The binder covers a surface of the target made of β-strands and the helices and loops around them. The target is an SsuA/THI5-like domain-containing protein from the fungal group leotiomyceta, and the binder is a 65-residue minibinder. All structures and outcomes here are computed, and none has been checked by experiment.

Target sequence: MVSNKKRLYVALYPSGVTNNEERSEVPGVRYHVKNSPFTGWVYEEVPLANVRSTVNLLVRVLIAKVEDEKRLVEIFRNISVVQNDPEWRCRTWLANALDAIKVDGKAVGTSELDWSKIEKVAREYVATKVASGRYERGVDLKLPKPTWDMLAEKEIVP

Starting binder: QEEPDEGLSPDEREHQEFRRALRRIQREDEYGYGFHAMVLSAKALLRQMSPEAAEERRRRNPDDQ

Structure prediction before any mutation:
């Protein structure tokens, strides 16, 4: 039976710029923390018209099938956002969110929630795509960006 | 590989900034340097297939869109 479940991804970008509006096809929501010069770290939810393609996206890594979307979003909203700690970053928030999903046990089904495994796969995937010229001049950067499926252990968008 | 700024459309300038940012993080395995986010998506699984896989699927299943 084909599942209608939403999917959870980790998305990587080359900079902290996240105000790009993504265009058409696969709507979704991006959840992240962003550093503001006036407020420090701030949690944001950004609706996206197309979660697969924007110029600024490097890769996505599919990590989970979502069982309870409202529960998942509430987990994100309750992750502590730490100020005045030089070691705390957006990837710290992300690692903490993954741990909270794991401890909760009910928001996702089939999943990979080990941040160190996800980070290693994502870094190697970016390096592979860079080495192959995927982001060079002449390549249409608005097409869907490379996507790795950790659950199936295969590339689903090259 | 350096691109001139003169005469670039908004899209071309965005692509240039993207490539500059990417080159900046390539040193010393800094690919996690930038920005990490969670993304939750309404599902269109077949539309995530590679062009090659989608073409091969169409050959084997001509009625499958």
């Amino acid at each position: 039976m084909v599942s209608n479940k939403k999917r959870l991804y980790v998305a990587l970008y080359p900079s902290g710029v996240t105000n790009n509006e993504e265009r058409s096809e696969v709507p979704g929501v991006r959840y992240h923390v962003k550093n503001s010069p006036f407020t420090g770290w701030v949690y944001e939810e950004v609706p996206l018209a197309n979660v697969r393609s924007t110029v600024n996206l490097l890769v996505r890594v599919l990590i989970a099938k979502v069982e309870d979307e409202k529960r998942l979003v509430e987990i994100f909203r309750n992750i502590s956002v730490v100020q005045n700690d030089p070691e705390w970053r957006c990837r710290t928030w992300l690692a903490n969110a993954l741990d909270a999903i794991k401890v909760d046990g009910k928001a996702v089904g089939t999943s990979e929630l080990d941040w160190s495994k996800i980070e290693k796969v994502a870094r190697e995937y970016v390096a592979t795509k860079v080495a192959s010229g995927r982001y060079e001049r002449g390549v249409d950067l608005k097409l869907p960006k490379p996507t790795w499926d950790m659950l199936a252990e295969k590339e689903i968008v090259p | 590989q350096e691109e001139p700024d003169e005469g670039l459309s908004p899209d071309e300038r965005e692509h240039q900034e993207f490539r500059r940012a990417l080159r900046r993080i390539q040193r010393e395995d800094e690919y996690g340097y930038g920005f990490h986010a969670m993304v939750l998506s309404a599902k269109a699984l077949l539309r995530q297939m590679s062009p090659e896989a989608a073409e091969e699927r169409r050959r084997r299943n001509p009625d499958d869109q």

Each mutant is made from, and compared with, the best design so far. Its substitutions, always in the binder, are kept only if it ranks higher.

## Mutant 1

Q: What would you expect from R24→K, in the first helix?

A: Expect roughly unchanged binding. Lysine keeps the positive charge, but neither this mutant nor the starting design can be placed reliably on the target.

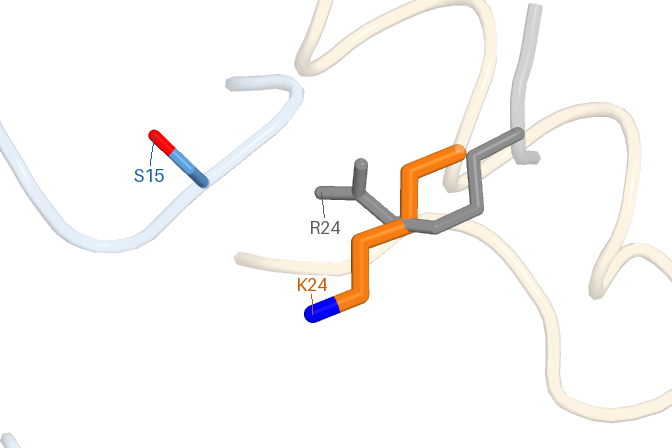
R24→K near target S15, with the old side chain gray, the new one orange and the target's residues blue. Each close-up shows one of several predicted models, with close polar atoms joined by dashes; the description keeps to bonds found in a majority of the models.

## Mutant 2

Q: Does R24→E leave binding intact?

A: No, it impairs predicted binding. Since lysine is tolerated, the position may disfavor negative charge, though there is no dependable pose to show why.

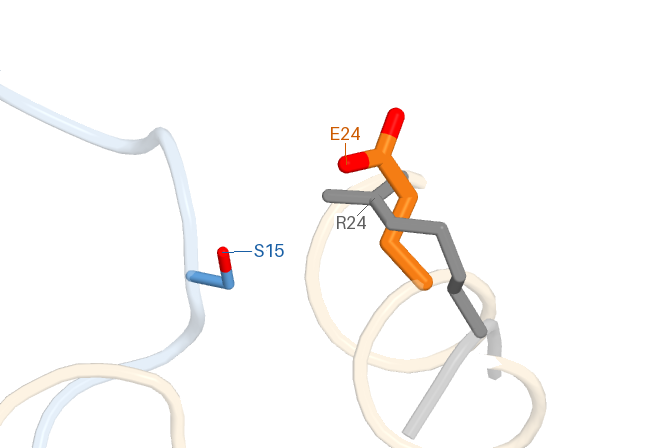
R24→E with target S15.

## Mutant 3

Q: How does E30→D/R47→Q change binding?

A: It leaves predicted binding about as is. Neither the shorter acid at loop position 30 nor the neutral glutamine in the second helix keeps up a contact with the target.

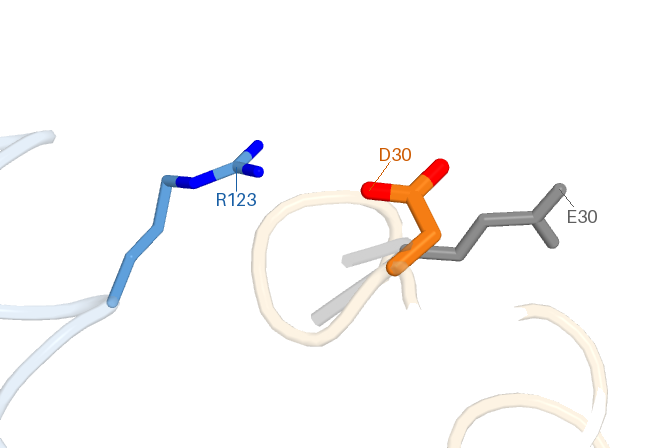
E30→D with target R123.

## Mutant 4

Q: What would you expect from Q1→K/H15→W?

A: Expect weaker binding, likely. The N-terminus gains a charge and the first helix a bulky ring. Placement stays uncertain, and neither substitution can be blamed alone.

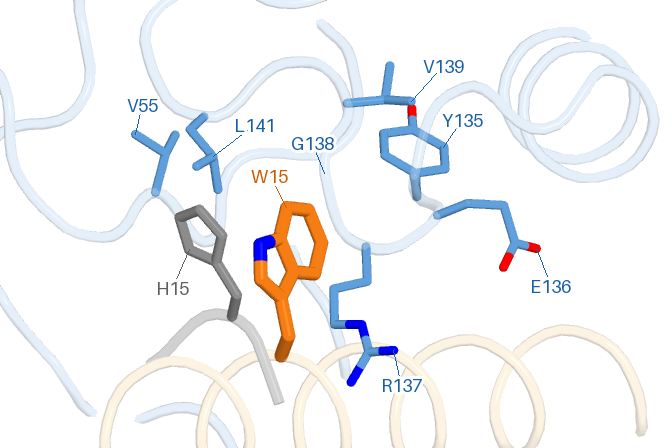
H15→W among target V55, Y135, E136, V139 and L141.

## Mutant 5

Q: Does F35→H, in the binder's strand, leave binding intact?

A: No, modelled binding suffers. A hydrophobic ring becomes smaller and more polar, but without a settled pose the cause is unclear.

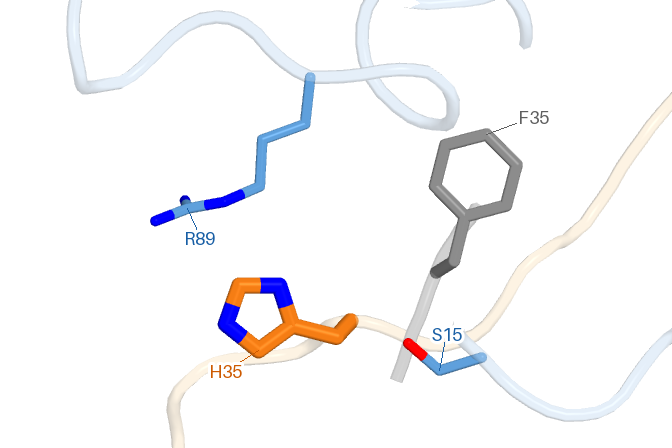
F35→H with target S15 and R89, the old binder overlaid on the new pose.

## Mutant 6

Q: How does F18→T, in the first helix, change binding?

A: It erodes predicted binding. Threonine offers much less hydrophobic surface than phenylalanine, a plausible cost, although neither version docks convincingly.

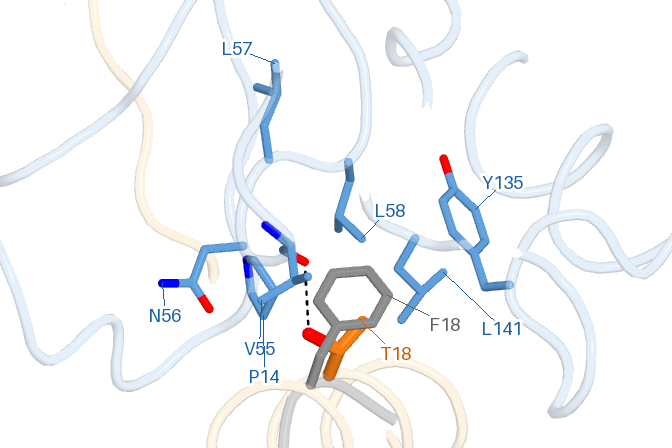
F18→T among target P14, V55, N56, L58, Y135 and L141.

## Mutant 7

Q: What would you expect from F35→S?

A: Expect about the same binding. This mutant does take a defined pose, in which S35 pairs its backbone with target Y13 and hydrogen-bonds to the backbone of target S15. With serine tolerated, lost size or added polarity alone cannot explain the histidine result.

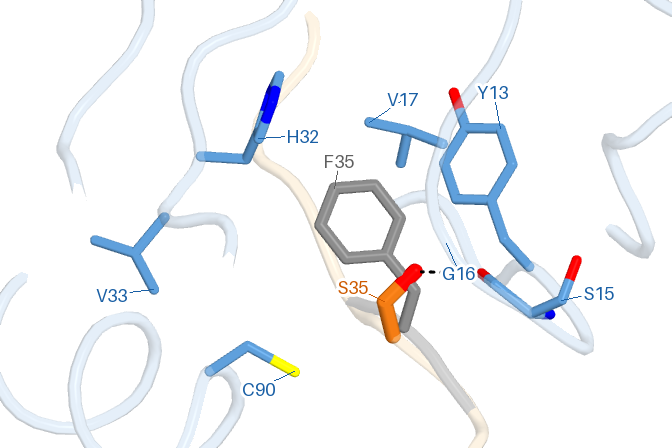
F35→S near target Y13, S15, H32 and C90.

## Mutant 8

Q: Does Q48→F, in the second helix, leave binding intact?

A: Yes, predicted binding is essentially untouched. The new ring only grazes target P144, probably burying too little surface to matter.

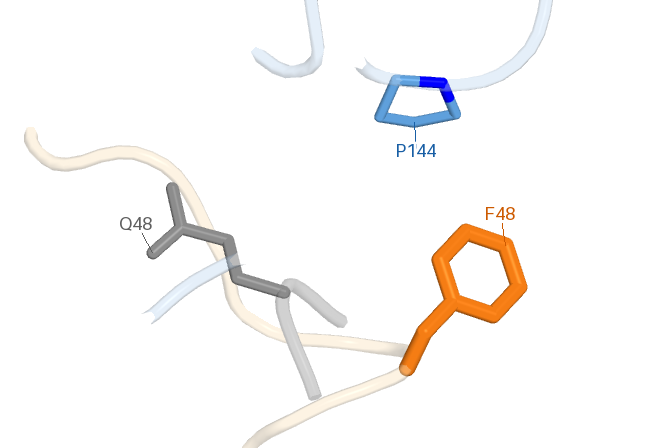
Q48→F with target P144, the old binder overlaid on the new pose.

## Mutant 9

Q: How does F35→H/A42→L change binding?

A: It weakens computed binding, as F35→H does alone. The larger side chain at 42, in the second helix, brings no rescue, and the pose remains unresolved.

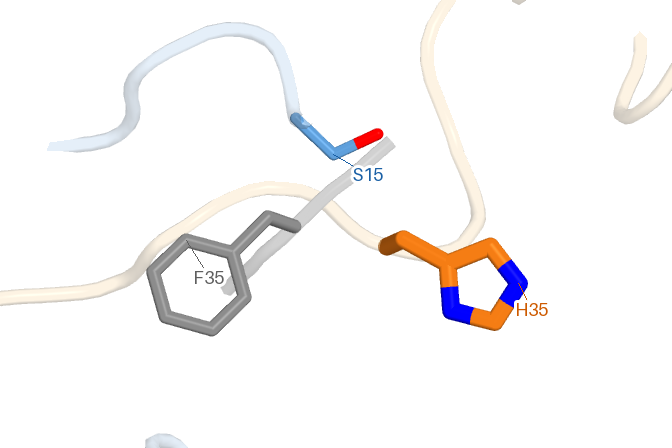
F35→H with target S15, the old binder overlaid on the new pose.

## Mutant 10

Q: What would you expect from F35→Y?

A: Expect little change in binding. Tyrosine keeps the ring and adds a hydroxyl, with no trustworthy contacts to interpret. The starting design remains the best design so far.

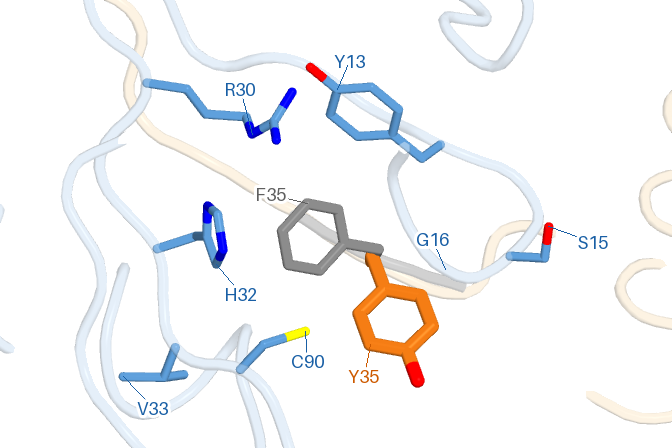
F35→Y near target Y13, S15, R30, H32 and C90.

## Mutant 11

Q: Does L45→M, in the second helix, leave binding intact?

A: Yes, and it improves predicted binding. The previously unplaced binder takes a defined pose, with M45 resting against target V26 and T147. Methionine's flexible, unbranched chain may reach this patch more easily than leucine can. L45→M is carried forward.

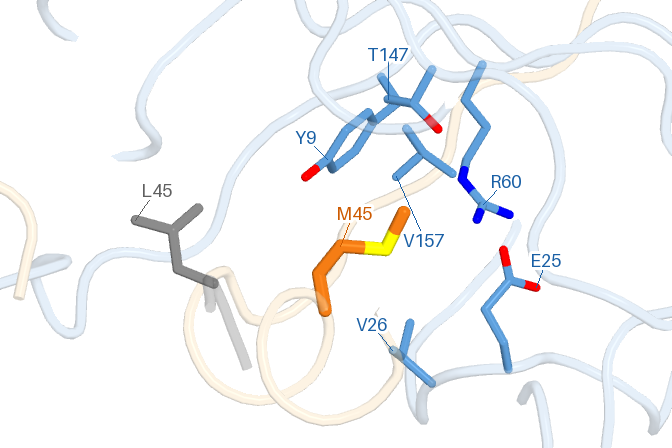
L45→M among target Y9, V26, R60 and T147, the old binder overlaid on the new pose.

## Mutant 12

Q: How does R19→E, in the first helix, change binding?

A: It erodes predicted binding severely. R19 lies against target R137, and with glutamate the binder loses its reliable pose. An acid might seem a better partner for arginine, but target E136 is next door. Repulsion from it, or the loss of arginine's long packing surface, could be responsible.

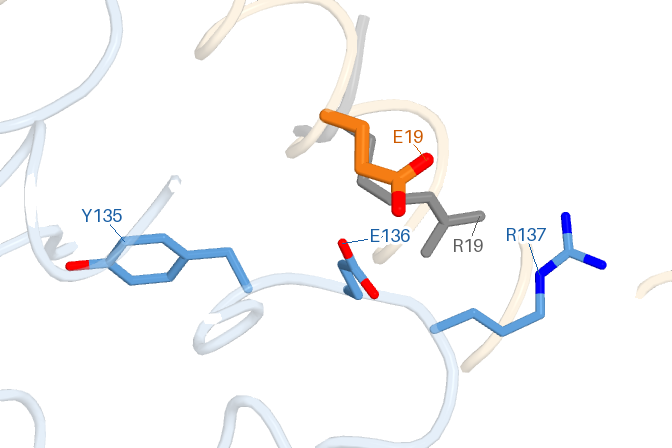
R19→E with target Y135, E136 and R137.

## Mutant 13

Q: What would you expect from I25→A/G34→D, in the first helix and the strand?

A: Expect much stronger binding. A25 touches target P14, as isoleucine does. D34 keeps glycine's backbone pairing with target Y13, adds hydrogen bonds to target S15 and the G16 backbone, and sits against S15 and C90. A short carboxylate suits the hydrogen-bond donors of such a loop.

Elsewhere, binder A21 meets target P14, and the backbones of binder D29 and E30 bond to target R123 and R91, respectively. Binder Y33, H36 and M45 lose their respective contacts with target L12, R30 and T147. The aspartate offers the more visible explanation, but neither substitution is tested alone. Both are carried forward.

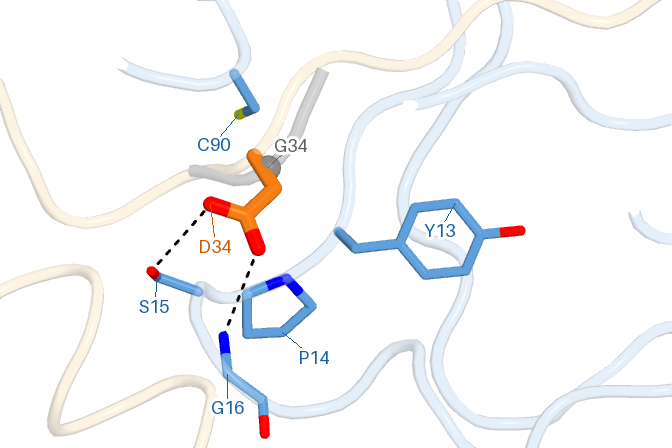
G34→D with target Y13, P14, S15, G16 and C90.

## Mutant 14

Q: Does R24→K leave binding intact in this new background?

A: Yes, modelled binding hardly moves. R24 only brushes target S15, and lysine finds no lasting partner. Binder R19 gains contact with target E136, while binder E14 loses a salt bridge to target R23.

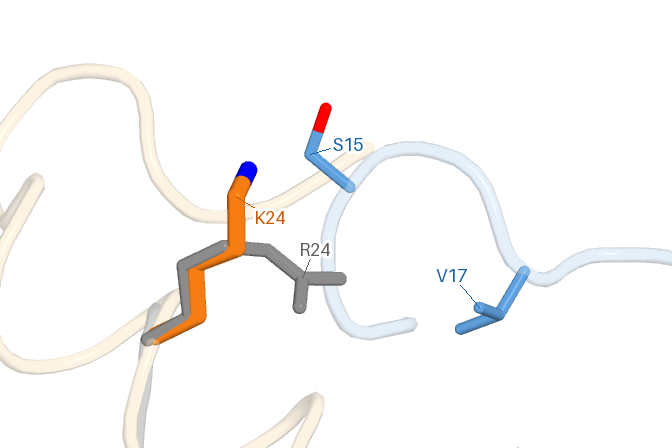
R24→K with target S15 and V17.

## Mutant 15

Q: How does A37→L/M38→E, in the strand, change binding?

A: It leaves predicted binding much as it is. Both positions keep their backbone pairing, 37 with target Y31 and 38 with target Y9. Where alanine touches target F76, leucine also reaches L8, W93 and L94. E38 forms a salt bridge with target R60 but gives up methionine's packing against target Y13 and L48. Gains and losses may cancel, and neither substitution is kept.

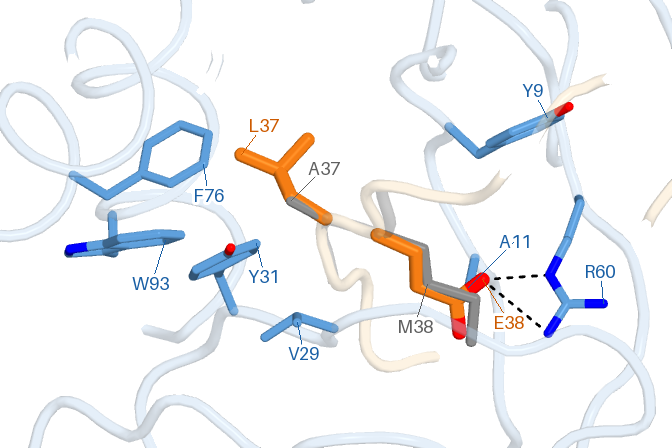
A37→L/M38→E among target Y9, A11, Y31, R60, F76 and W93.

## Mutant 16

Q: What would you expect from R57→W, in the third helix?

A: Expect stronger binding, probably. Arginine has no stable partner here, whereas tryptophan lies against target R7, L62 and I156. Its broad ring plausibly covers this hydrophobic patch without bringing a positive charge near R7. Among other shifts, binder M45 regains target T147 and loses target R60. R57→W is carried forward.

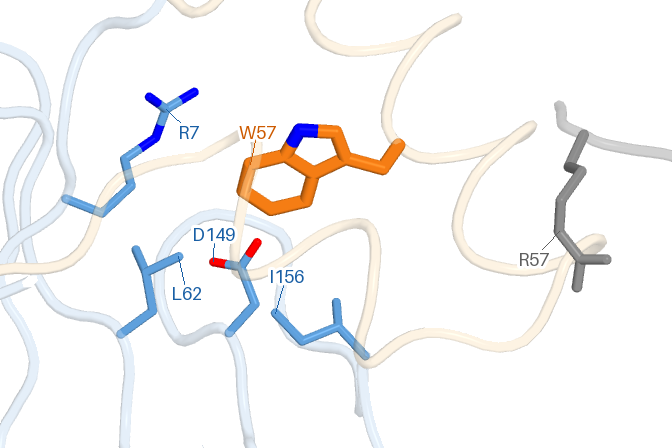
R57→W with target R7, L62, D149 and I156, the old binder overlaid on the new pose.

## Mutant 17

Q: Does L22→Y/M38→F leave binding intact?

A: No, it impairs predicted binding. In the first helix, L22 nestles against target L58, V130 and Y135, while tyrosine retains only V130. In the strand, F38 keeps the backbone pairing and gains target Y13 but loses R60. The rigid rings may fit less well, though their separate effects are unknown. A new salt bridge from binder R23 to target E136 does not compensate.

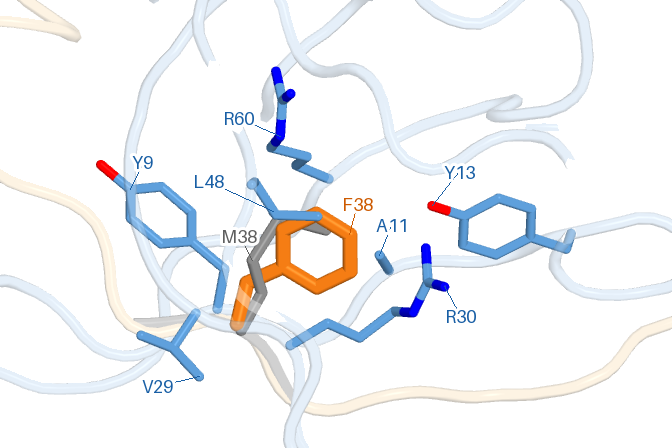
M38→F among target Y9, A11, Y13, R30, L48 and R60.

## Mutant 18

Q: How does F18→D change binding?

A: It sharply erodes predicted binding. F18 sits among target V55, N56, L58, Y135 and L141, and aspartate reaches only V55 and N56. The salt bridge from binder D11 to target K142 also disappears. Together with the threonine result, this suggests that the site needs a large hydrophobic side chain.

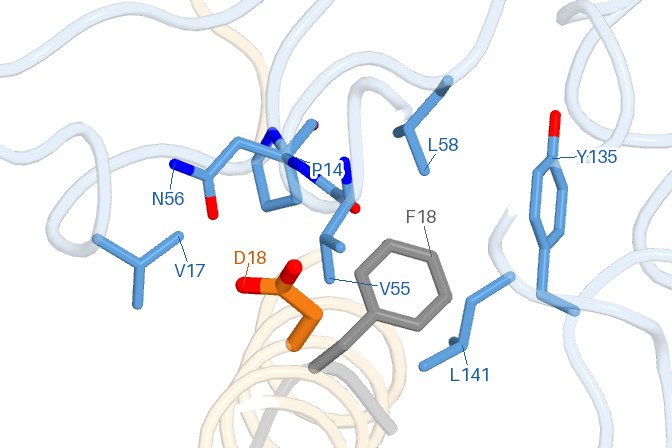
F18→D among target V55, N56, L58, Y135 and L141.

## What this target wants

The best design overall carries I25→A/G34→D/L45→M/R57→W. It ranks far above the start, and its interface is predicted with confidence.

Final binder: QEEPDEGLSPDEREHQEFRRALRRAQREDEYGYDFHAMVLSAKAMLRQMSPEAAEEWRRRNPDDQ

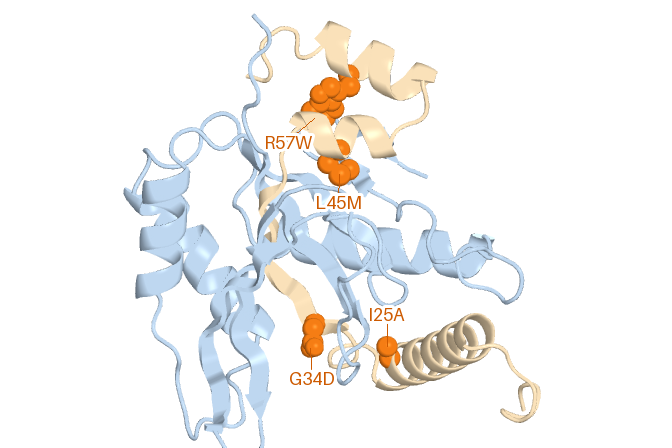
The whole final complex, with the target pale blue, the binder pale orange and the side chains that differ from the start as orange spheres.

The predictions favor a binder strand, spanning positions 34 to 40, whose backbone pairs with the target's strands, flanked by hydrophobic contacts from the binder's helices. In the first helix, they favor phenylalanine at 18 and leucine at 22 against target L58 and Y135, with arginine at 19 beside target E136 and R137. They also favor aspartate at 34 by the target's S15 loop, together with alanine at 25. Farther along, flexible methionine at 45 suits target Y9 and T147, and tryptophan at 57 suits target R7, L62 and I156.

The predictions disfavor small polar residues at binder position 18, glutamate at 19 or 24, histidine at 35, and the combinations Q1→K/H15→W and L22→Y/M38→F.